Engineer: The target is the E3 ubiquitin-protein ligase TRIM38-like from Laurasiatheria, possibly a single domain of it: SELYFDVRQLLRGYQVNVTLDPETAHRELILSEDQRHVTKGRPQRDVHNSPRRFTAYPCVLGHEGFASGRHYFEVYVGEGIQWDLGVCMENVQKDTRMKLNPQSGFWAISLSNNGSYTALTYPPIPLPMREKPLLVGVFLDYEAGAVSFYNMTTASHIFTFPRASFSRKLRPYFRVYPSSPLSLPPPDE

The starting design is a 63-residue minibinder: MKEEELSKELKDAIIDVILKAQEEIQESDGDEDVEFYYKLPDHRVIVRIDRKGGELSIQLIKI

Predicted starting complex, target first:
Amino acid sequence: SELYFDVRQLLRGYQVNVTLDPETAHRELILSEDQRHVTKGRPQRDVHNSPRRFTAYPCVLGHEGFASGRHYFEVYVGEGIQWDLGVCMENVQKDTRMKLNPQSGFWAISLSNNGSYTALTYPPIPLPMREKPLLVGVFLDYEAGAVSFYNMTTASHIFTFPRASFSRKLRPYFRVYPSSPLSLPPPDE
Amino acid sequence: MKEEELSKELKDAIIDVILKAQEEIQESDGDEDVEFYYKLPDHRVIVRIDRKGGELSIQLIKI
Repeated sequence: SELYFDVRQLLRGYQVNVTLDPETAHRELILSEDQRHVTKGRPQRDVHNSPRRFTAYPCVLGHEGFASGRHYFEVYVGEGIQWDLGVCMENVQKDTRMKLNPQSGFWAISLSNNGSYTALTYPPIPLPMREKPLLVGVFLDYEAGAVSFYNMTTASHIFTFPRASFSRKLRPYFRVYPSSPLSLPPPDE
Repeated sequence: MKEEELSKELKDAIIDVILKAQEEIQESDGDEDVEFYYKLPDHRVIVRIDRKGGELSIQLIKI
């Protein structure tokens, strides 16, 4: 017997339920009550100080931390024109303006407001994108040191970072820009 | 058999195959579509990659 399928069903077999961690969120980010939607807006005046909060770039982390195994999560980017998303080490610096690449503990891809997609390697690599993604999949194989990205609109591979040797817990990572909200859909059951 | 009912071991093996295929494609310069053929204990796996669009499809044949 034969079975044909595409990569989406396979990846979703490793899906974890990711929500946004308000303790890490830059003060300009507005999170929904269910912690699944984020926009950039006016600074929140009564956000308490947290040593885990981003203060330089408008970033936020997912609650979930990964120290082993295979994990997959999806980010709905919709019609947004600018964003960064991926994973980062739990202990990254959050208070300085530095390059966000694997040397500083980040594995992410980016859409710039000029319409170009980039893998945030060192140096950054342009990513050809035949079809604009509305939903981006992020796959982590911790032991293999692999972070991979997929266009879930078309069931296509976007990019896989060179293999890394992870030594710390990794967390989902998002950088949010004006007029470009991001959402974390719940896993289907 | 449906995709959602694949054993964990089979899913893990298919992921290993996909990661290897993607690494090989990413390191090469061609833009032709490619097929990778892999043999697992109870299955033959064919990974097809549309090189221009990156679309991935899997054919799983029980043997």

Where does it sit?

Analyst: The binder's third strand pairs with the target's N-terminal strand and with the backbone at target Ala155 and His157. Its first helix lies across target Leu10, Tyr14, Phe139 and Tyr150, with salt bridges to target Arg70 and Arg163. Every structure and binding outcome here comes from prediction, and none is measured.

Engineer: The first round makes two mutations in the binder, D16V in the helix and L60H in the third strand. What happens?

Analyst: Predicted affinity is lower, so the starting design stays. Binder Asp16 forms a salt bridge with target Arg70, which valine only grazes. His60 keeps leucine's backbone hydrogen bond to target Leu3 and its contacts with target Leu3 and Phe5, but puts a polar ring against that greasy surface. Either mutation could be responsible.

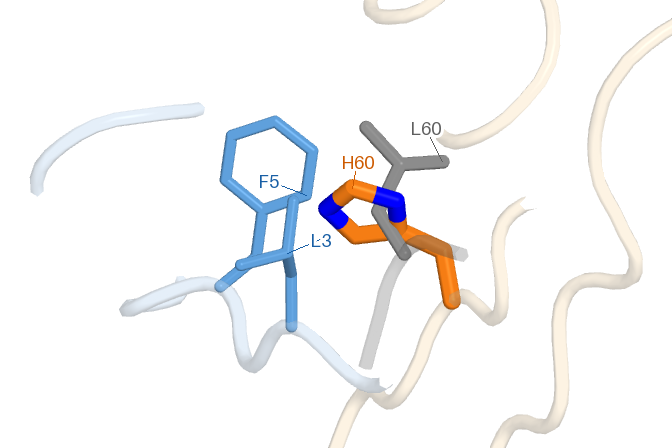
L60H beside target Leu3 and Phe5, with the old side chain gray, the new one orange and target residues blue. Only one of the repeated predictions is pictured each time, with dashes for its possible hydrogen bonds; the text counts only contacts that most of the models share.

Engineer: What about G54N, where the third strand begins?

Analyst: Predicted affinity is about the same. Glycine and asparagine both make a backbone hydrogen bond with target His157, so the added side chain seems to matter little. The mutation is not kept.

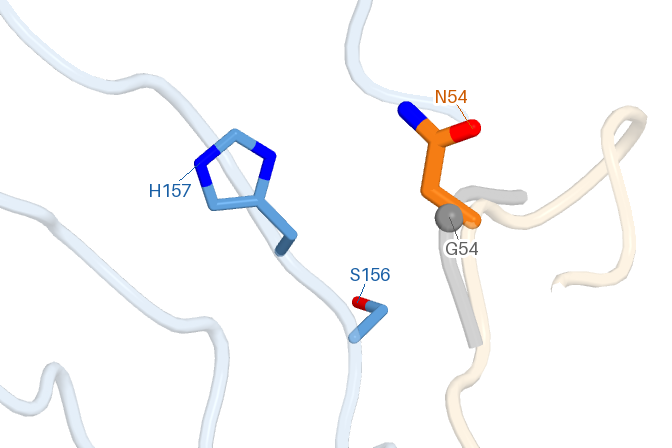
G54N with target Ser156 and His157.

Engineer: And I15L in the helix with Q59W in the strand?

Analyst: The pair lowers predicted affinity and is dropped. Leu15 touches the same target residues as isoleucine: Leu10, Tyr14, Arg70 and Phe139. Trp59 still lies against target Tyr4 but loses glutamine's hydrogen bonds to target Glu2 and Tyr4. That loss is a plausible cause, though the changed shape at binder position 15 may also count.

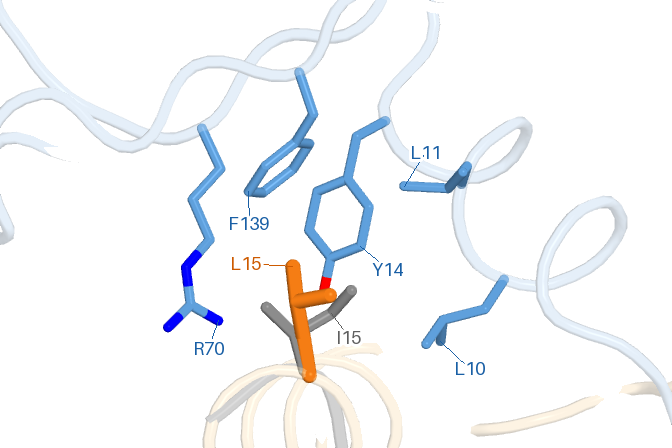
I15L among target Leu10, Leu11, Tyr14, Arg70 and Phe139.

Engineer: How does Q26A in the helix fare with Q59K?

Analyst: There is no clear change in predicted affinity, and neither is kept. Alanine gives up binder Gln26's contact with target Phe159 and its hydrogen bond to the backbone of target Thr160. Lys59 retains a hydrogen bond to target Tyr4 and forms a salt bridge with target Glu2. A loss and a gain may cancel, or both may be small.

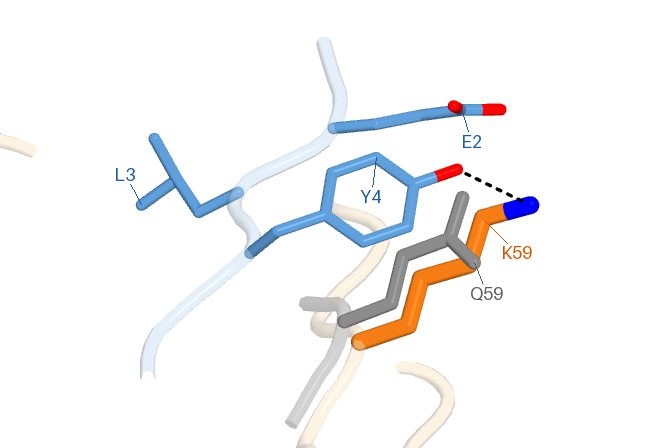
Q59K near target Glu2, Leu3 and Tyr4.

Engineer: What does L56A do in the third strand?

Analyst: It leaves predicted affinity roughly level. Binder Leu56 rests against target Val7 and hydrogen-bonds through its backbone to target Ala155, while alanine only brushes them. New helix contacts with target Phe5, Phe139 and Thr160 might compensate. Leucine stays.

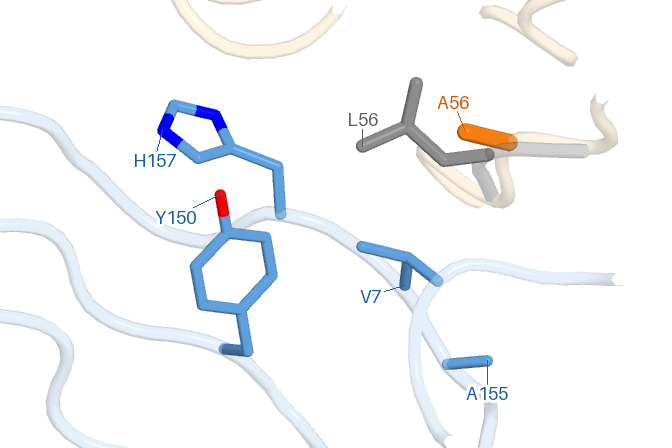
L56A with target Val7, Tyr150, Ala155 and His157.

Engineer: And L60F by itself?

Analyst: Predicted affinity comes out lower, so it is discarded. Phenylalanine keeps the backbone bond to target Leu3 and the contact with target Phe5, but no longer packs against target Leu3. Nearby, binder Ile58 loses contact with target Asp6, and binder Ile61 with target Glu2. I infer that a bulky ring fits poorly at this seam between the strands.

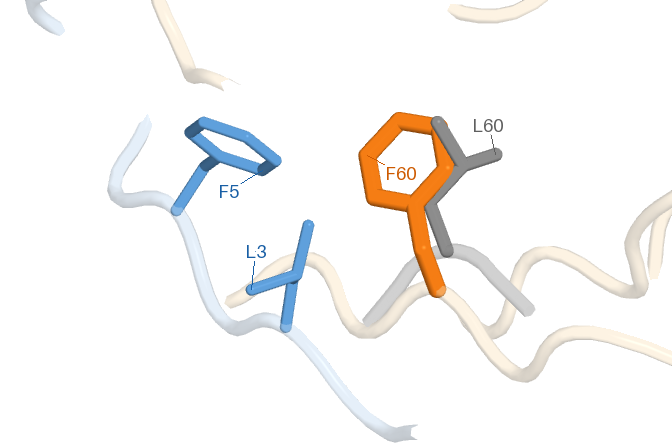
L60F beside target Leu3 and Phe5.

Engineer: What about K62R, near the end of that strand?

Analyst: Predicted affinity hardly moves. Both positively charged residues bond to target Ser1 through the backbone, and arginine adds no contact of its own. The starting design is still the best design so far.

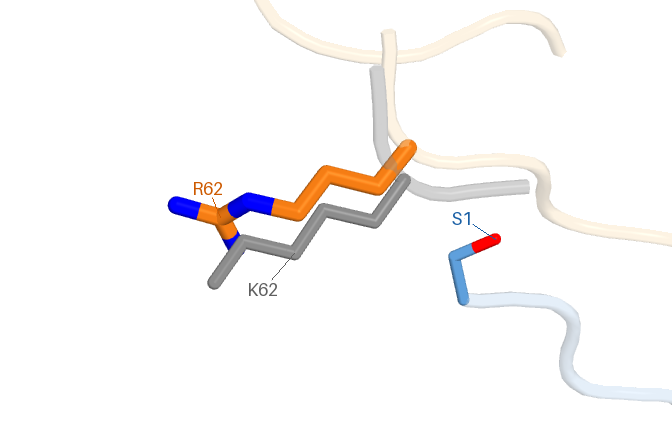
K62R next to target Ser1.

Engineer: The next round tries L19M in the helix. How does it do?

Analyst: Predicted affinity is higher, and this becomes the best design so far. Binder Leu19 lightly touches target Phe139, Asp141, Ser148 and Arg163. Methionine touches target Phe139, Ala146, Ser148, Tyr150 and Thr160, just as lightly. Its flexible, unbranched chain may suit this less charged patch, but such faint contacts don't establish the reason.

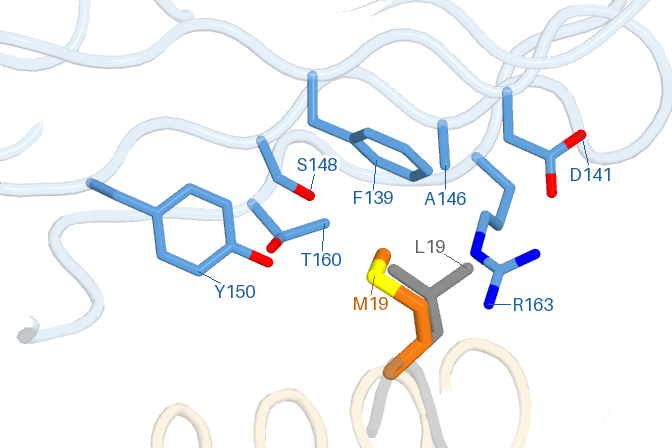
L19M near target Phe139, Asp141, Ala146, Ser148, Tyr150, Thr160 and Arg163.

Engineer: With Met19 in place, what do I15M and K62E do?

Analyst: Together they raise predicted affinity, and both carry forward. Met15 keeps isoleucine's contacts with target Leu10, Tyr14, Arg70 and Phe139 and also reaches target Leu11, plausibly filling that largely hydrophobic patch better. Glu62 keeps the backbone pairing with target Ser1 and adds a hydrogen bond to it. An acid may suit the positive amino end of the chain as modelled. Their shares can't be separated.

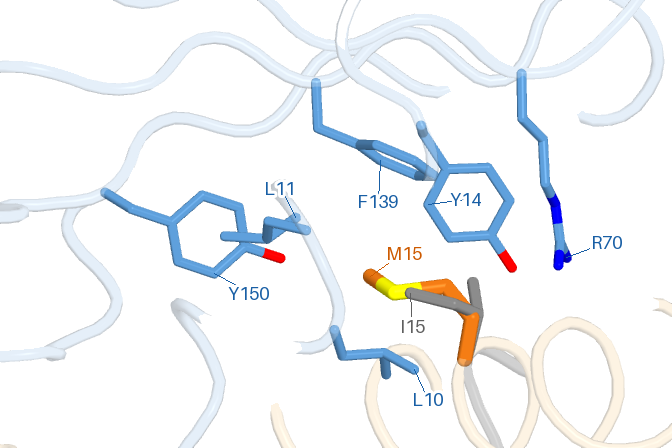
I15M among target Leu10, Leu11, Tyr14, Arg70, Phe139 and Tyr150.

Engineer: What about E3L and G53K, both in loops, plus E55T in the third strand?

Analyst: This round also gives higher predicted affinity, and all three join the best design so far. Binder Leu3 keeps glutamate's contacts with target Phe5 and Gln9 and adds the target's own Leu3, bringing a nonpolar side chain to a mostly nonpolar surface. Where glycine only skims the target, Lys53 lies against target Glu131 and Thr154. Thr55 removes a negative charge near target Asp6 and hydrogen-bonds to the backbone of target Thr154. Each is a plausible help, but none is tested alone.

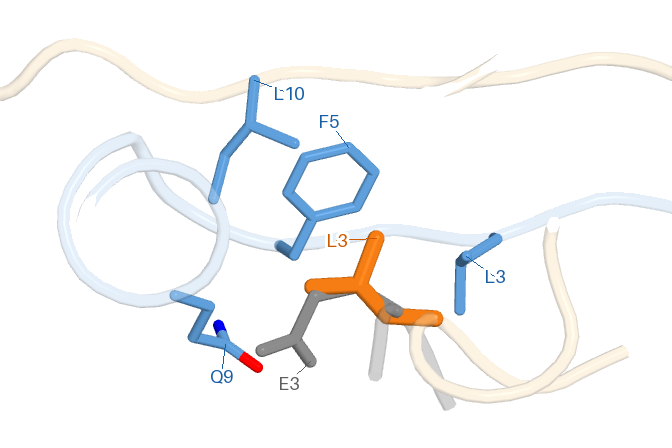
E3L with target Leu3, Phe5, Gln9 and Leu10.

Engineer: How does L60V do on that background?

Analyst: Predicted affinity is essentially unchanged, so leucine remains. In this design, binder Leu60's only steady contact is the backbone bond to target Leu3. Valine keeps it and touches target Phe5, while binder Ile14 loses its contact with that ring. The exchange may simply be even.

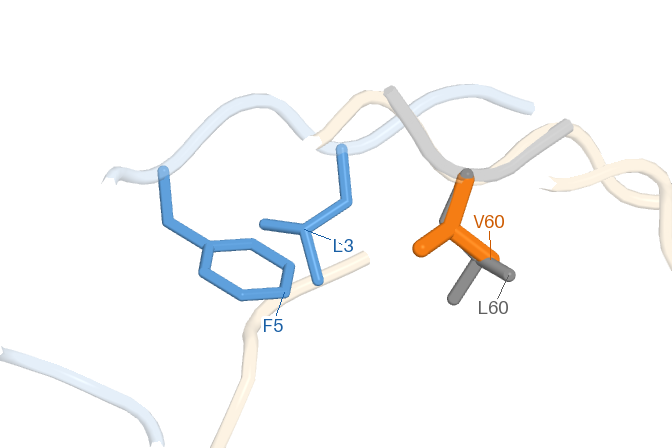
L60V beside target Leu3 and Phe5.

Engineer: And L60V with A21I in the helix?

Analyst: Again predicted affinity holds about steady, and neither is kept. Binder position 21 makes no lasting contact with the target as alanine or isoleucine. Val60 takes over from binder Ile14 at target Phe5 as before, and binder Ile61 loses contact with target Glu2.

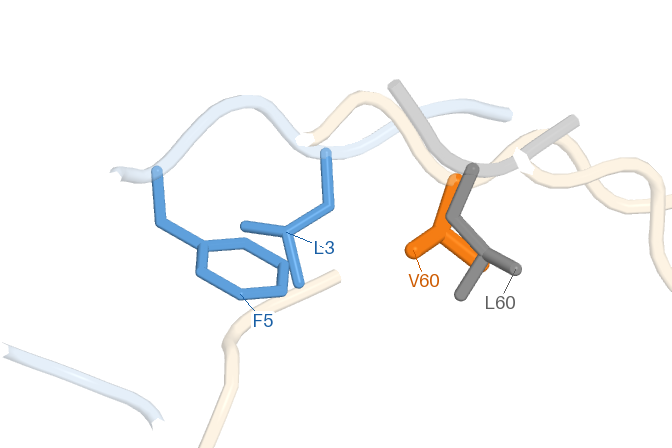
L60V, from the round with A21I, near target Leu3 and Phe5.

Engineer: What does S57Q do in the third strand?

Analyst: It makes no real difference to predicted affinity. Serine and glutamine both just graze target Phe5 and Asp6, so the longer polar chain finds no firm partner. Serine stays.

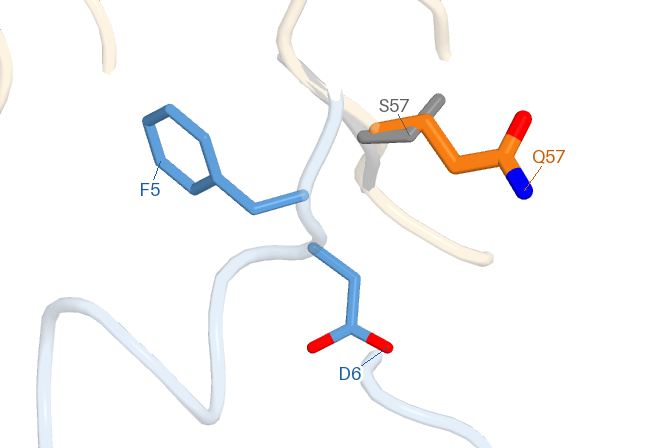
S57Q near target Phe5 and Asp6.

Engineer: What about E35T, in the binder's first strand, with L60V?

Analyst: Predicted affinity is similar, and the pair is set aside. Neither glutamate nor threonine at binder position 35 engages the target. Val60 again meets target Phe5, while binder Ile14 and Ile61 let go of target Phe5 and Glu2, respectively.

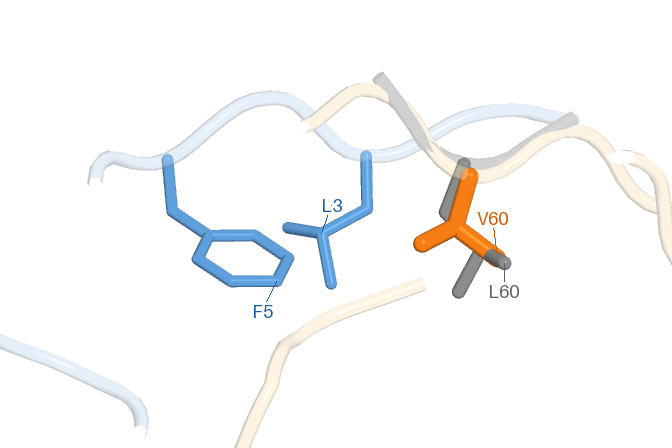
L60V, from the round with E35T, near target Leu3 and Phe5.

Engineer: And the loop mutations E4S and K52R, together with L60V?

Analyst: These leave predicted affinity about where it is, and none carries forward. Binder position 4 has no stable contact either way, and position 52 only brushes target Arg130 as lysine or arginine. Val60 makes its usual trade with binder Ile14 at target Phe5.

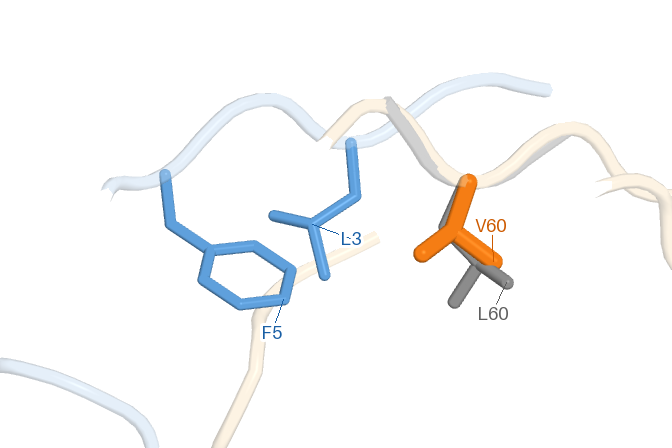
L60V, from the round with E4S and K52R, near target Leu3 and Phe5.

Engineer: What happens with L3I in the binder's opening loop?

Analyst: Predicted affinity is comparable, so leucine is retained. Isoleucine keeps the contacts with target Phe5 and Gln9 and swaps target Leu3 for target Leu10. The patch seems to accept either aliphatic shape.

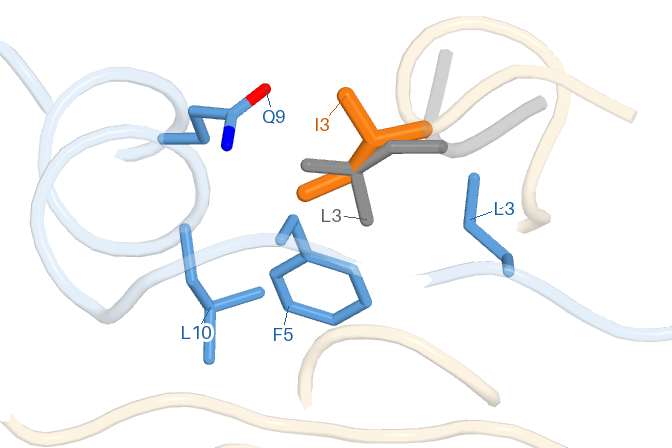
L3I with target Leu3, Phe5, Gln9 and Leu10.

Engineer: How about combining S57Q and L60V?

Analyst: As with each alone, predicted affinity barely shifts. Like serine, Gln57 only skims target Phe5 and Asp6, and Val60 gains the target Phe5 contact that binder Ile14 loses. The best design so far stands.

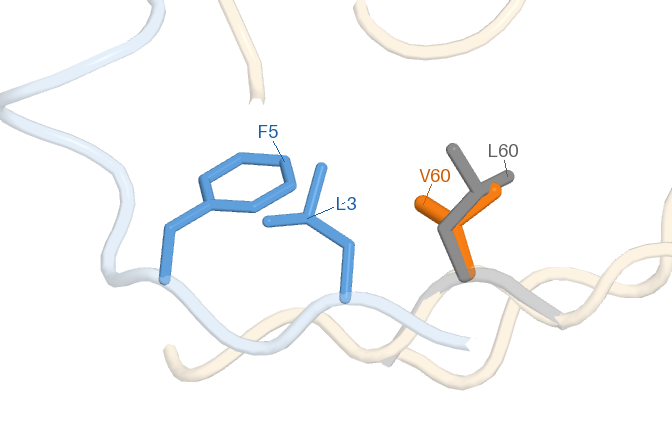
L60V, from the round with S57Q, near target Leu3 and Phe5.

Engineer: What do I14F and D16Q do in the helix?

Analyst: Predicted affinity is far lower, and both are dropped. Binder Ile14 touches target Phe5 and Leu10, whereas the bulkier phenylalanine keeps only Phe5. Neutral Gln16 loses the salt bridge to target Arg70. Binder Ile18 also loses target Val7, and binder Thr55 its bond to target Thr154, suggesting a wider shift. Both rounds that remove Asp16 lower predicted affinity, which points to its salt bridge, but each includes another mutation.

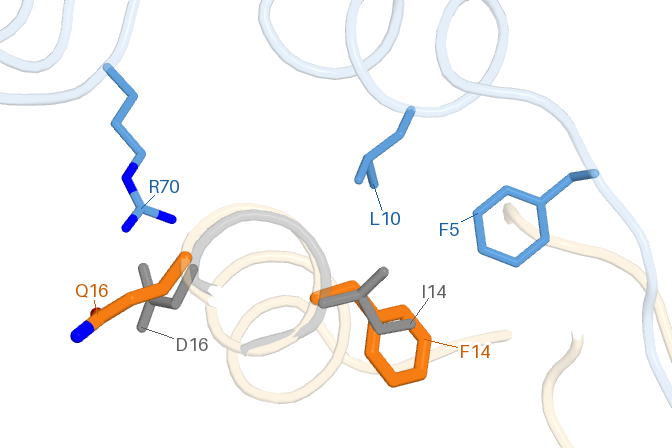
I14F and D16Q with target Phe5, Leu10 and Arg70.

Engineer: Which design is best overall?

Analyst: The one carrying E3L, I15M, L19M, G53K, E55T and K62E. Its predicted affinity is far higher than the starting design's, and its interface is modelled with confidence.

Its sequence is: MKLEELSKELKDAIMDVIMKAQEEIQESDGDEDVEFYYKLPDHRVIVRIDRKKGTLSIQLIEI

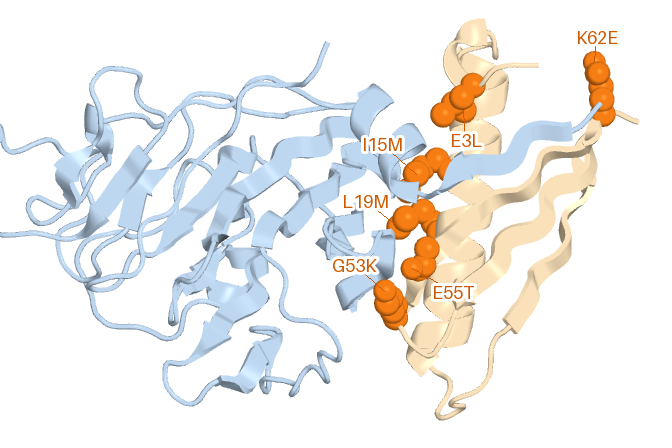
The final complex, with the target pale blue, the binder pale orange and side chains that differ from the start as orange spheres.

Engineer: So what does this target want from a binder?

Analyst: The predictions favor a paired strand beside a helix with a hydrophobic face. Binder residues 56, 58, 60 and 62 make backbone bonds to target Val7, Phe5, Leu3 and Ser1. Position 60 does about equally well with leucine or valine, and position 59 appears to suit a hydrogen-bonding side chain, such as glutamine or lysine, facing target Glu2 and Tyr4.

On the helix, they favor methionine at 19, near target Phe139. The best design also has methionine at 15 and aliphatic residues at 14, 18 and loop position 3, covering target Phe5, Val7, Leu10 and Leu11. Around these, binder Asp12 and Asp16 pair with target Arg70, binder Glu23 with target Arg163, and binder Gln22 with target Tyr150. Lys53, Thr55 and Glu62 in the binder are favored too, though only as parts of combinations.

The predictions argue against phenylalanine at binder position 60. With less certainty, since these come in pairs, they argue against histidine there, phenylalanine at 14, tryptophan at 59 and removing the negative charge at 16. The substitutions tried at binder positions 4, 21, 35, 52, 54 and 57 offer no predicted gain.